The target was a gammaproteobacterial methylated-DNA-[protein]-cysteine S-methyltransferase DNA binding domain-containing protein.

Target sequence: MPQYCSTSSDELARQILQVVALIPYGKVASYGQIAKLAGLPKHARLVGYVLKHLDQATEIPWHRVINSQGKISLSKLDHCGDNIQRLKLLEEGVMVIADKINLKQYQWMNEL

Starting minibinder: SESLMERMERTVREMFAGSEEAQRAFYRGFFSDDEALFAEFARLFAEFARRETRHFSRREKRRALRRARRFLDSAFPADDAERALRAVTRAVMN

Here is the predicted structure of the unmutated complex.
Amino acid sequence: MPQYCSTSSDELARQILQVVALIPYGKVASYGQIAKLAGLPKHARLVGYVLKHLDQATEIPWHRVINSQGKISLSKLDHCGDNIQRLKLLEEGVMVIADKINLKQYQWMNEL
Amino acid sequence: SESLMERMERTVREMFAGSEEAQRAFYRGFFSDDEALFAEFARLFAEFARRETRHFSRREKRRALRRARRFLDSAFPADDAERALRAVTRAVMN
């Protein structure tokens, strides 16, 4: 078994989710941005995997994480077939058009 | 209970039973932003799937492709999953 898969799995998820929890209401961050801030540069796929498998009842703001092109890419649907990520972003005032978000307007600027 | 990474490890072992090469390629592609490593995984998955389904009926091949899709969708973002699935589909269906 690869060591990074067997010895730190809960710790890696925790590190990622701690960063995701810091994304402000009405802002978004890319998978790569989250990975870098979590101390796991180049692990954007791991971020996506962790978010994809969150408990449905979670309070973690996973909907605020998008790809580097500003596109929503988590395919969690409600019972009517509507994309949950899109609906949650719209509720926060984040404009989503054709599954894309204007990163210049909405991207989290977490270093001042 | 089973952690998220333990679940990944189990599903990878089950999907690629009998191929340590495919399992290693998965982890190298998954834990990297190097697109060449992901492409290598997709190629090895396709080769593995071709070998495992060579004598399958058409119905069995479609079932195998549905299983492959579920695995890829669970592990990767949509564009990566679709790229890998296209390679697997070509290899399985010729």
């Amino acid at each position: 078994m690869p060591q990074y898969c067997s010895t730190s799995s809960d710790e890696l998820a925790r590190q990622i989710l701690q960063v995701v929890a810091l994304i402000p209401y009405g802002k978004v961050a890319s998978y790569g941005q989250i990975a870098k801030l979590a101390g796991l540069p180049k692990h954007a796929r791991l971020v996506g995997y962790v978010l994809k498998h969150l408990d449905q009842a979670t309070e973690i703001p996973w909907h605020r994480v998008i790809n580097s092109q500003g596109k929503i890419s988590l395919s969690k649907l409600d019972h009517c077939g509507d994309n949950i990520q899109r609906l949650k972003l719209l509720e926060e005032g984040v404009m989503v058009i054709a599954d894309k978000i204007n990163l210049k307007q909405y991207q989290w600027m977490n270093e001042l | 209970s089973e952690s998220l990474m333990e679940r990944m490890e189990r599903t990878v072992r089950e999907m690629f039973a009998g191929s340590e090469e495919a399992q290693r390629a998965f982890y190298r592609g998954f834990f990297s932003d190097d697109e060449a490593l992901f492409a290598e995984f997709a190629r090895l998955f396709a080769e593995f799937a071709r070998r495992e389904t060579r004598h399958f009926s058409r119905r069995e091949k479609r079932r195998a492709l549905r299983r492959a899709r579920r695995f890829l969708d669970s592990a990767f973002p949509a564009d990566d999953a679709e790229r890998a699935l296209r390679a697997v589909t070509r290899a399985v269906m010729n």

All structures and outcomes below were predicted by computer, and none was measured.

The first mutant, M5V+E9F, altered binder helix 1, where M5 lay against target S9 and L46, and E9 against target C5. Relative to the starting design, it was predicted to be a poorer binder. F9 reached target Y4 as well as C5, but V5 lost L46. The shorter side chain may have cost hydrophobic contact, although the changes were not separated.

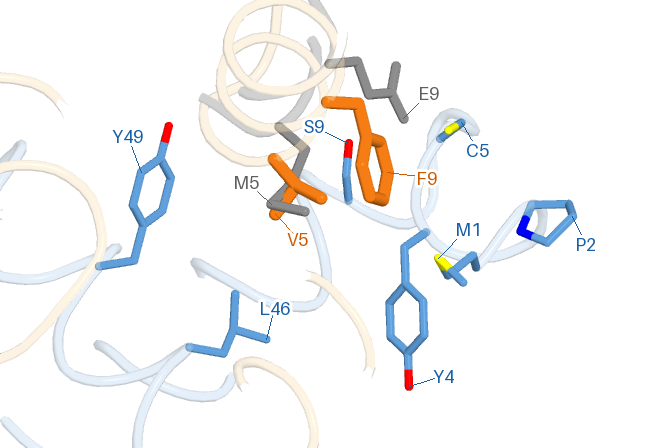
M5V+E9F near target Y4, C5, S9 and L46, with old side chains gray, new ones orange and target residues blue. Dashes in these pictures mark polar contacts in a single prediction; the description keeps to bonds found in a majority of the models.

D80L replaced a helix 5 aspartate that formed a salt bridge with target R45. The prediction was that binding would be severely compromised. No reliable complex emerged, plausibly because leucine could not balance the arginine's charge.

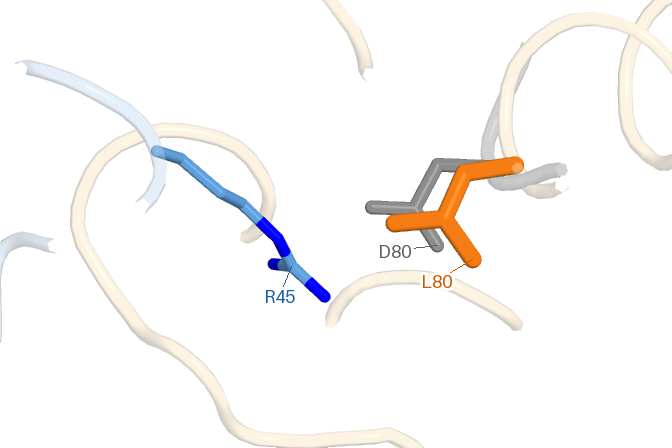
D80L beside target R45.

D80A put a small side chain in place of the same partner of target R45. In the model, this form performed far worse than the incumbent, still the starting design. Its placement was also uncertain, suggesting that the missing carboxylate mattered more than the replacement's size.

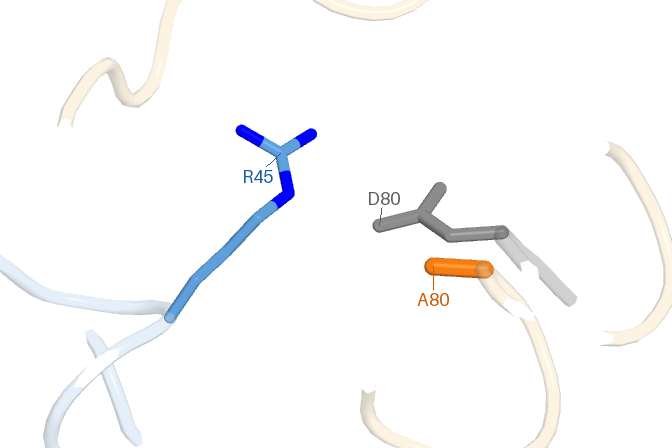
D80A beside target R45.

Y27V changed a helix 2 residue with no consistent target contact. With it in the sequence, predicted affinity was lower. V27 grazed target Y4 and, despite gains elsewhere, binder G29 and F30 lost contacts with target R45. The tyrosine may have helped position helix 2.

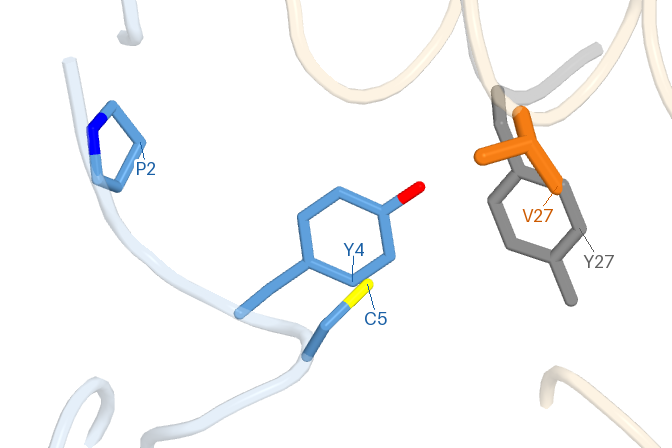
Y27V near target P2, Y4 and C5.

F30M exchanged a helix 2 ring that rested on target R45, L46 and Y49. Modelled in complex, the mutant appeared to be a stronger binder, and it became the incumbent. M30 kept R45 and Y49, and binder A75 gained contact with Y49, although binder G29 and S74 lost hydrogen bonds. A flexible chain may have let the surfaces fit more closely.

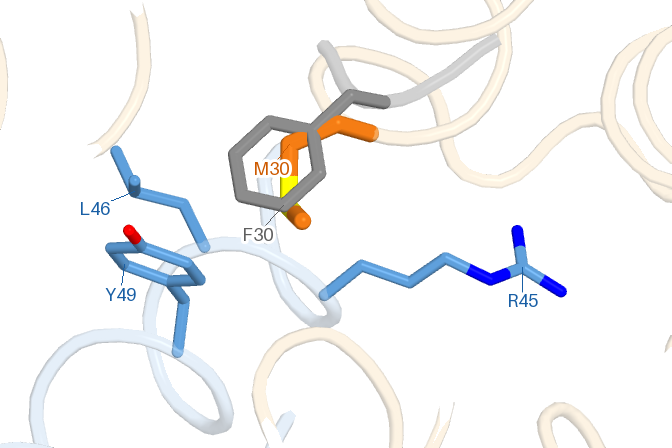
F30M among target R45, L46 and Y49.

S32I altered a loop serine with a backbone hydrogen bond to target R45. Its computed effect on binding was unfavorable. I32 only brushed target K42 and R45, and binder A75 left target Y49, though binder D33 gained a salt bridge to R45. The larger side chain probably disturbed the loop.

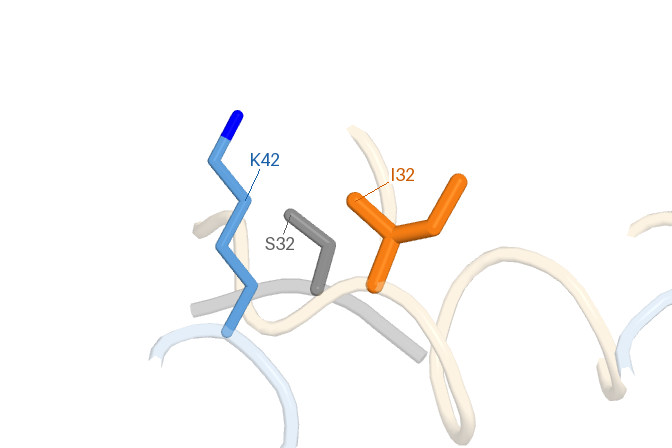
S32I near target K42.

M30H replaced the methionine lying against target R45 and Y49. Relative to the incumbent, it made a much poorer predicted binder. No dependable arrangement was found, and a rigid, polar ring may have suited this site less than a pliable, nonpolar chain.

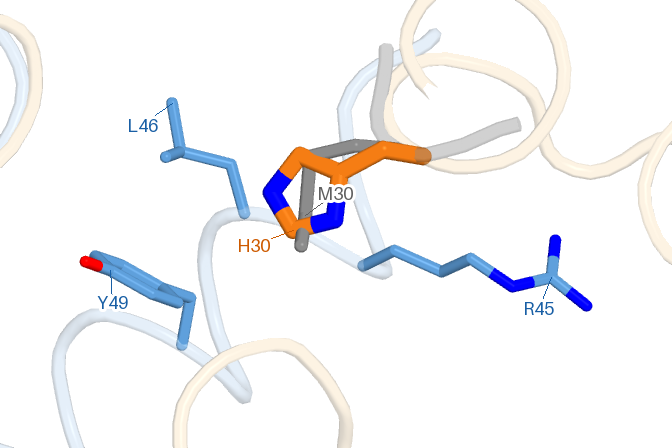
M30H among target R45, L46 and Y49.

F31W+D34V changed a helix 2 residue touching target H43 and L46, and a loop residue skimming target R45. Binding was expected to suffer greatly. The mutant could not be placed reliably, leaving open whether the larger ring, the lost charge or both were responsible.

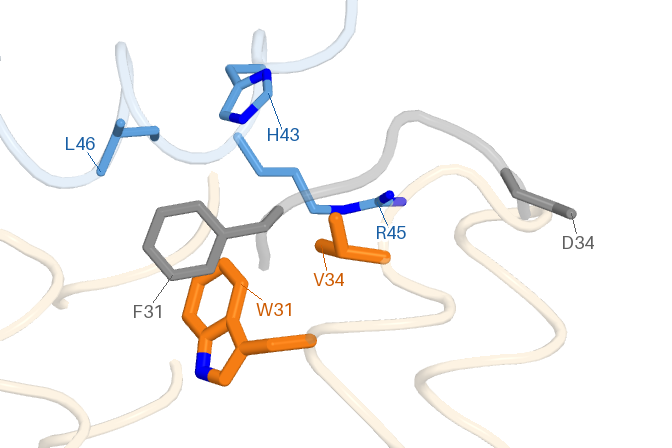
F31W+D34V overlaid on the earlier design's pose, near target H43, R45 and L46.

M30W put tryptophan where methionine met target R45 and Y49. This form performed far worse than the incumbent in the prediction. W30 touched target L46 and Y49 but not R45, and binder A75 lost Y49. New hydrogen bonds elsewhere apparently did not compensate, again suggesting that rings fitted here less well than methionine.

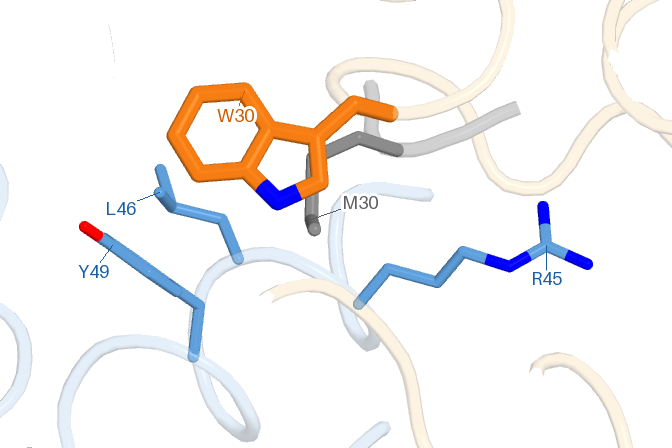
M30W among target R45, L46 and Y49.

G29T added a side chain to a helix 2 glycine in marginal contact with target R45. Predicted affinity was about unchanged, and the incumbent stayed. T29 formed backbone and side-chain hydrogen bonds with R45, and binder D33 engaged target A44. These added contacts did not explain the lack of gain.

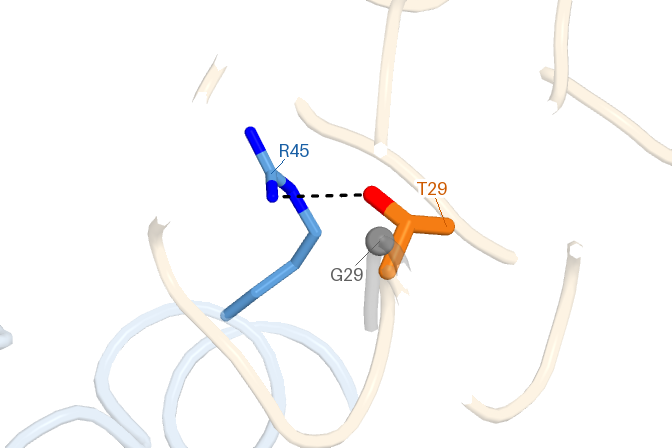
G29T beside target R45.

M8Q+F31L+F38E spanned helices 1 to 3, where M8 contacted target Y49, F31 target H43 and L46, and F38 target R45. As modelled, the mutant seemed a far weaker binder. It had no trustworthy binding geometry. Loss of hydrophobic surface was a likely cause, but no single change could be blamed.

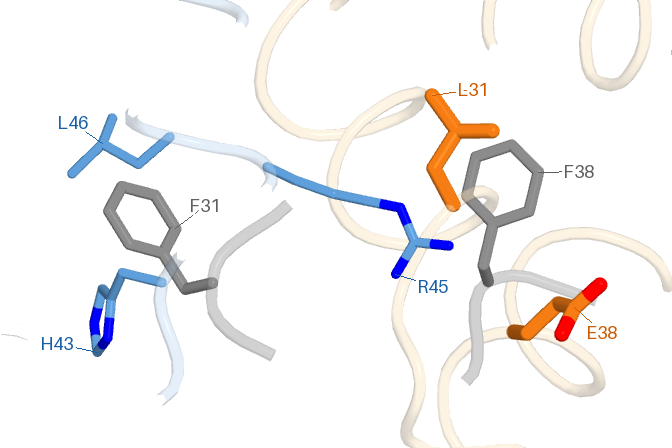
F31L+F38E overlaid on the earlier design's pose, near target H43, R45 and L46.

G29W returned to the glycine at the edge of target R45. The computed verdict on binding was strongly unfavorable. W29 lay against R45, but binder E35 and F38 lost their hold on that arginine, and binder D33 lost its backbone hydrogen bond with target K42. Unlike threonine, the indole probably crowded out existing partners.

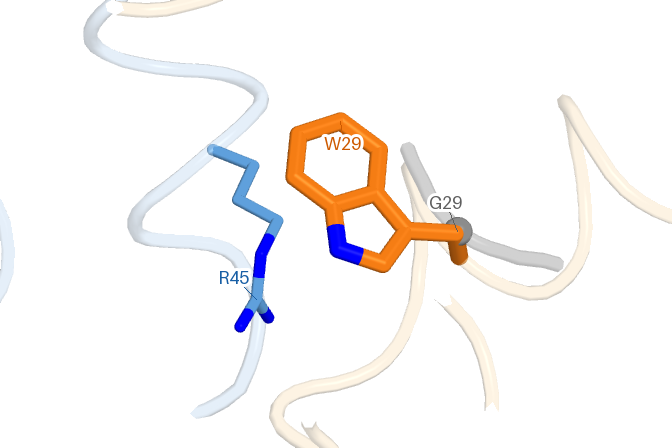
G29W beside target R45.

S32K replaced the loop serine that had a backbone hydrogen bond to target R45. Compared with the incumbent, the result was a far poorer binder by prediction. Its position on the target was unresolved. Like isoleucine, lysine may have strained the loop, while also bringing positive charge near target K42 and R45.

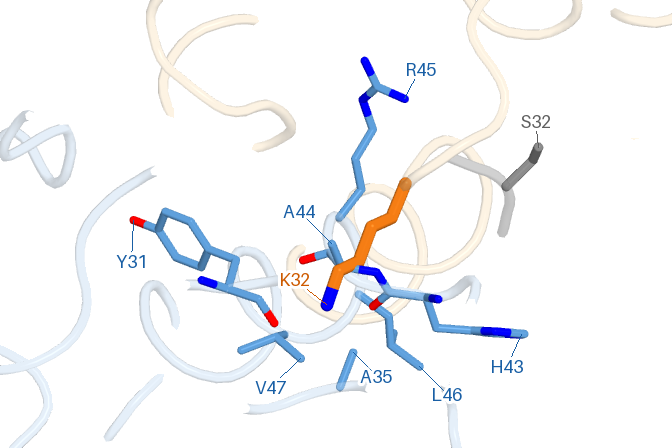
S32K overlaid on the earlier design's pose, near target H43, A44, R45 and L46.

M8F+F38D+A78H altered the contacts of M8 with target Y49, F38 with target R45, and helix 5 residue A78 with target S73, the last including a backbone hydrogen bond. The model indicated that binding would be badly impaired. No reliable structure was available to apportion the loss. As with F38E, an acid here did not rescue a combination, despite the nearby arginine.

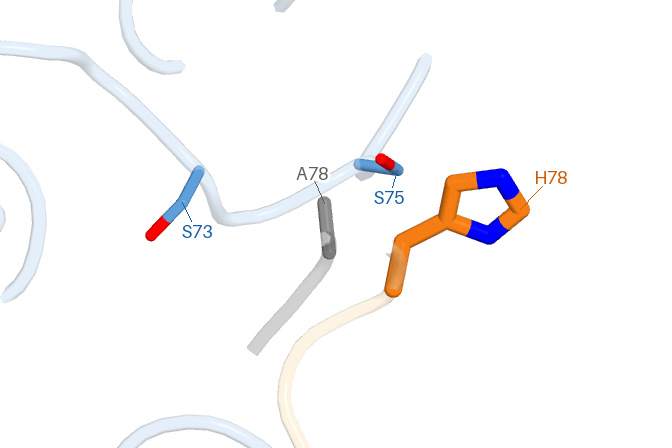
A78H near target S73 and S75.

M5F+E6Q+M30F changed M5, which touched target S9 and L46; its helix 1 neighbor E6, which had no regular contact; and M30, which met target R45 and Y49. In the calculation, this form performed worse than the incumbent. F5 added Y49, but F30 traded R45 for L46, and binder A75 lost Y49. Reversing F30M plausibly contributed.

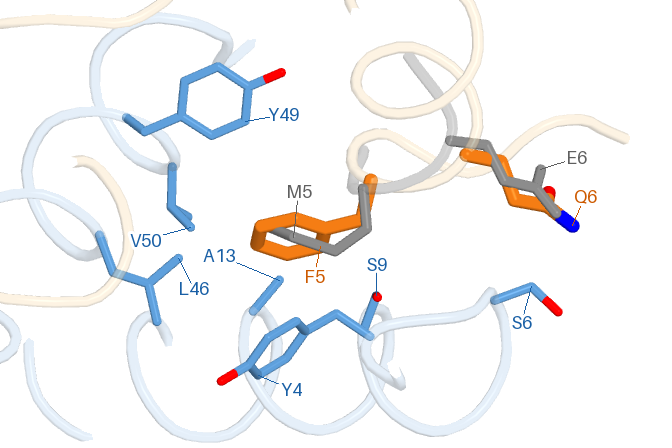
M5F+E6Q near target S9, L46 and Y49.

A75H+F76M changed a helix 4 alanine resting on target Y49 and the adjacent loop phenylalanine, which touched target R45 and had a backbone hydrogen bond to target K52. With both in place, predicted affinity was higher, and the mutant became the incumbent. H75 kept Y49 and added packing and a hydrogen bond with target H53, whereas M76 only grazed K52. The contacts hinted at the histidine, but neither change was tested alone.

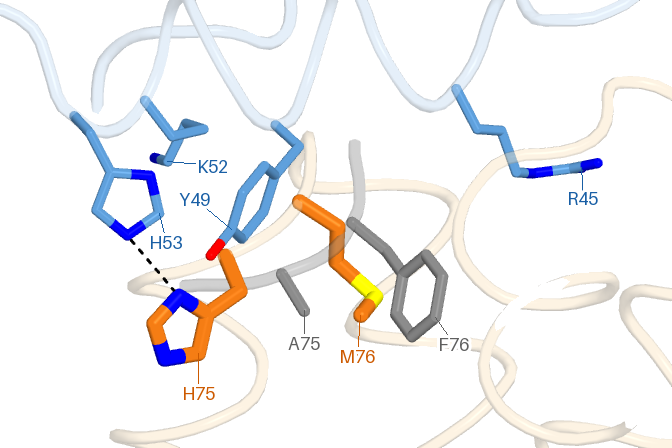
A75H+F76M among target R45, Y49, K52 and H53.

G29A+M76F+P77T altered G29 and M76, in faint contact with target R45 and K52 respectively, and loop residue P77, which lay against target Y31, G48 and S73. The predicted effect on binding was favorable, and all three changes were kept. A29 still only brushed R45, F76 recovered its R45 packing and K52 hydrogen bond, and T77 retained Y31 and S73. Binder M30 also regained contact with R45, lost in the preceding mutant. Fuller enclosure of the arginine may have helped, though individual contributions were not isolated.

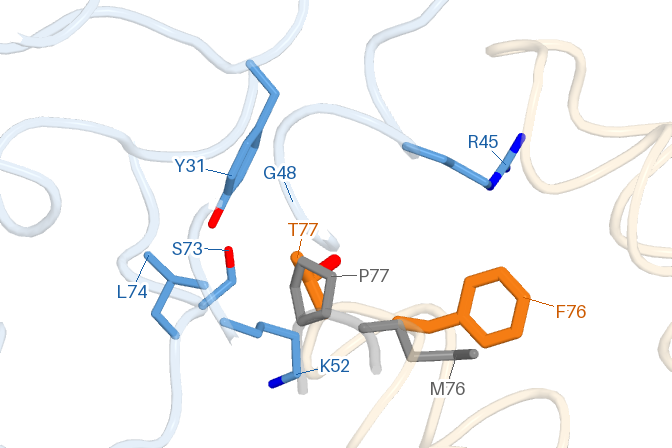
M76F+P77T among target Y31, R45, G48, K52 and S73.

This mutant was the best overall. It differed from the start by G29A+F30M+A75H+P77T and was predicted to bind far better.

Final sequence: SESLMERMERTVREMFAGSEEAQRAFYRAMFSDDEALFAEFARLFAEFARRETRHFSRREKRRALRRARRFLDSHFTADDAERALRAVTRAVMN

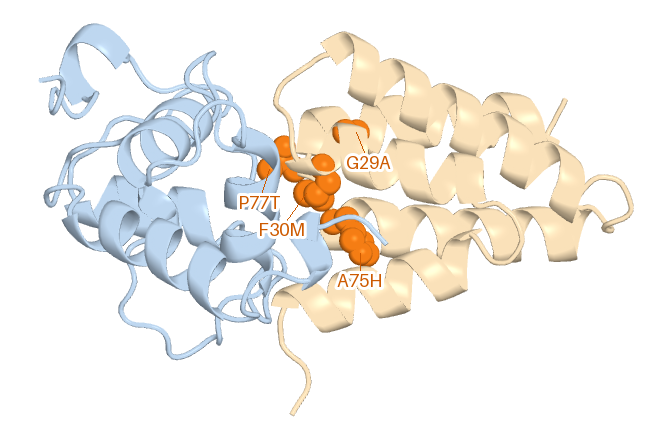
The final complex, with the target pale blue, the binder pale orange and side chains differing from the start as orange spheres.

Overall, the predictions favored surrounding target R45 with acids at binder positions 35 and 80 and nonpolar side chains at 30, 38 and 76. The clearest evidence was for aspartate at 80 and for methionine, rather than a ring, at 30. Binder position 29 tolerated small residues, and serine fared best of those tried at 32.

With less direct support, the predictions favored covering target L46, Y49 and H53 with hydrophobic binder residues L4, M5, M8 and F31, alongside H75, while binder T77 and A78 met target S73. They argued against removing the charge at binder position 80, placing a large ring at 29, adding bulk or positive charge at 32, and trimming Y27 to valine.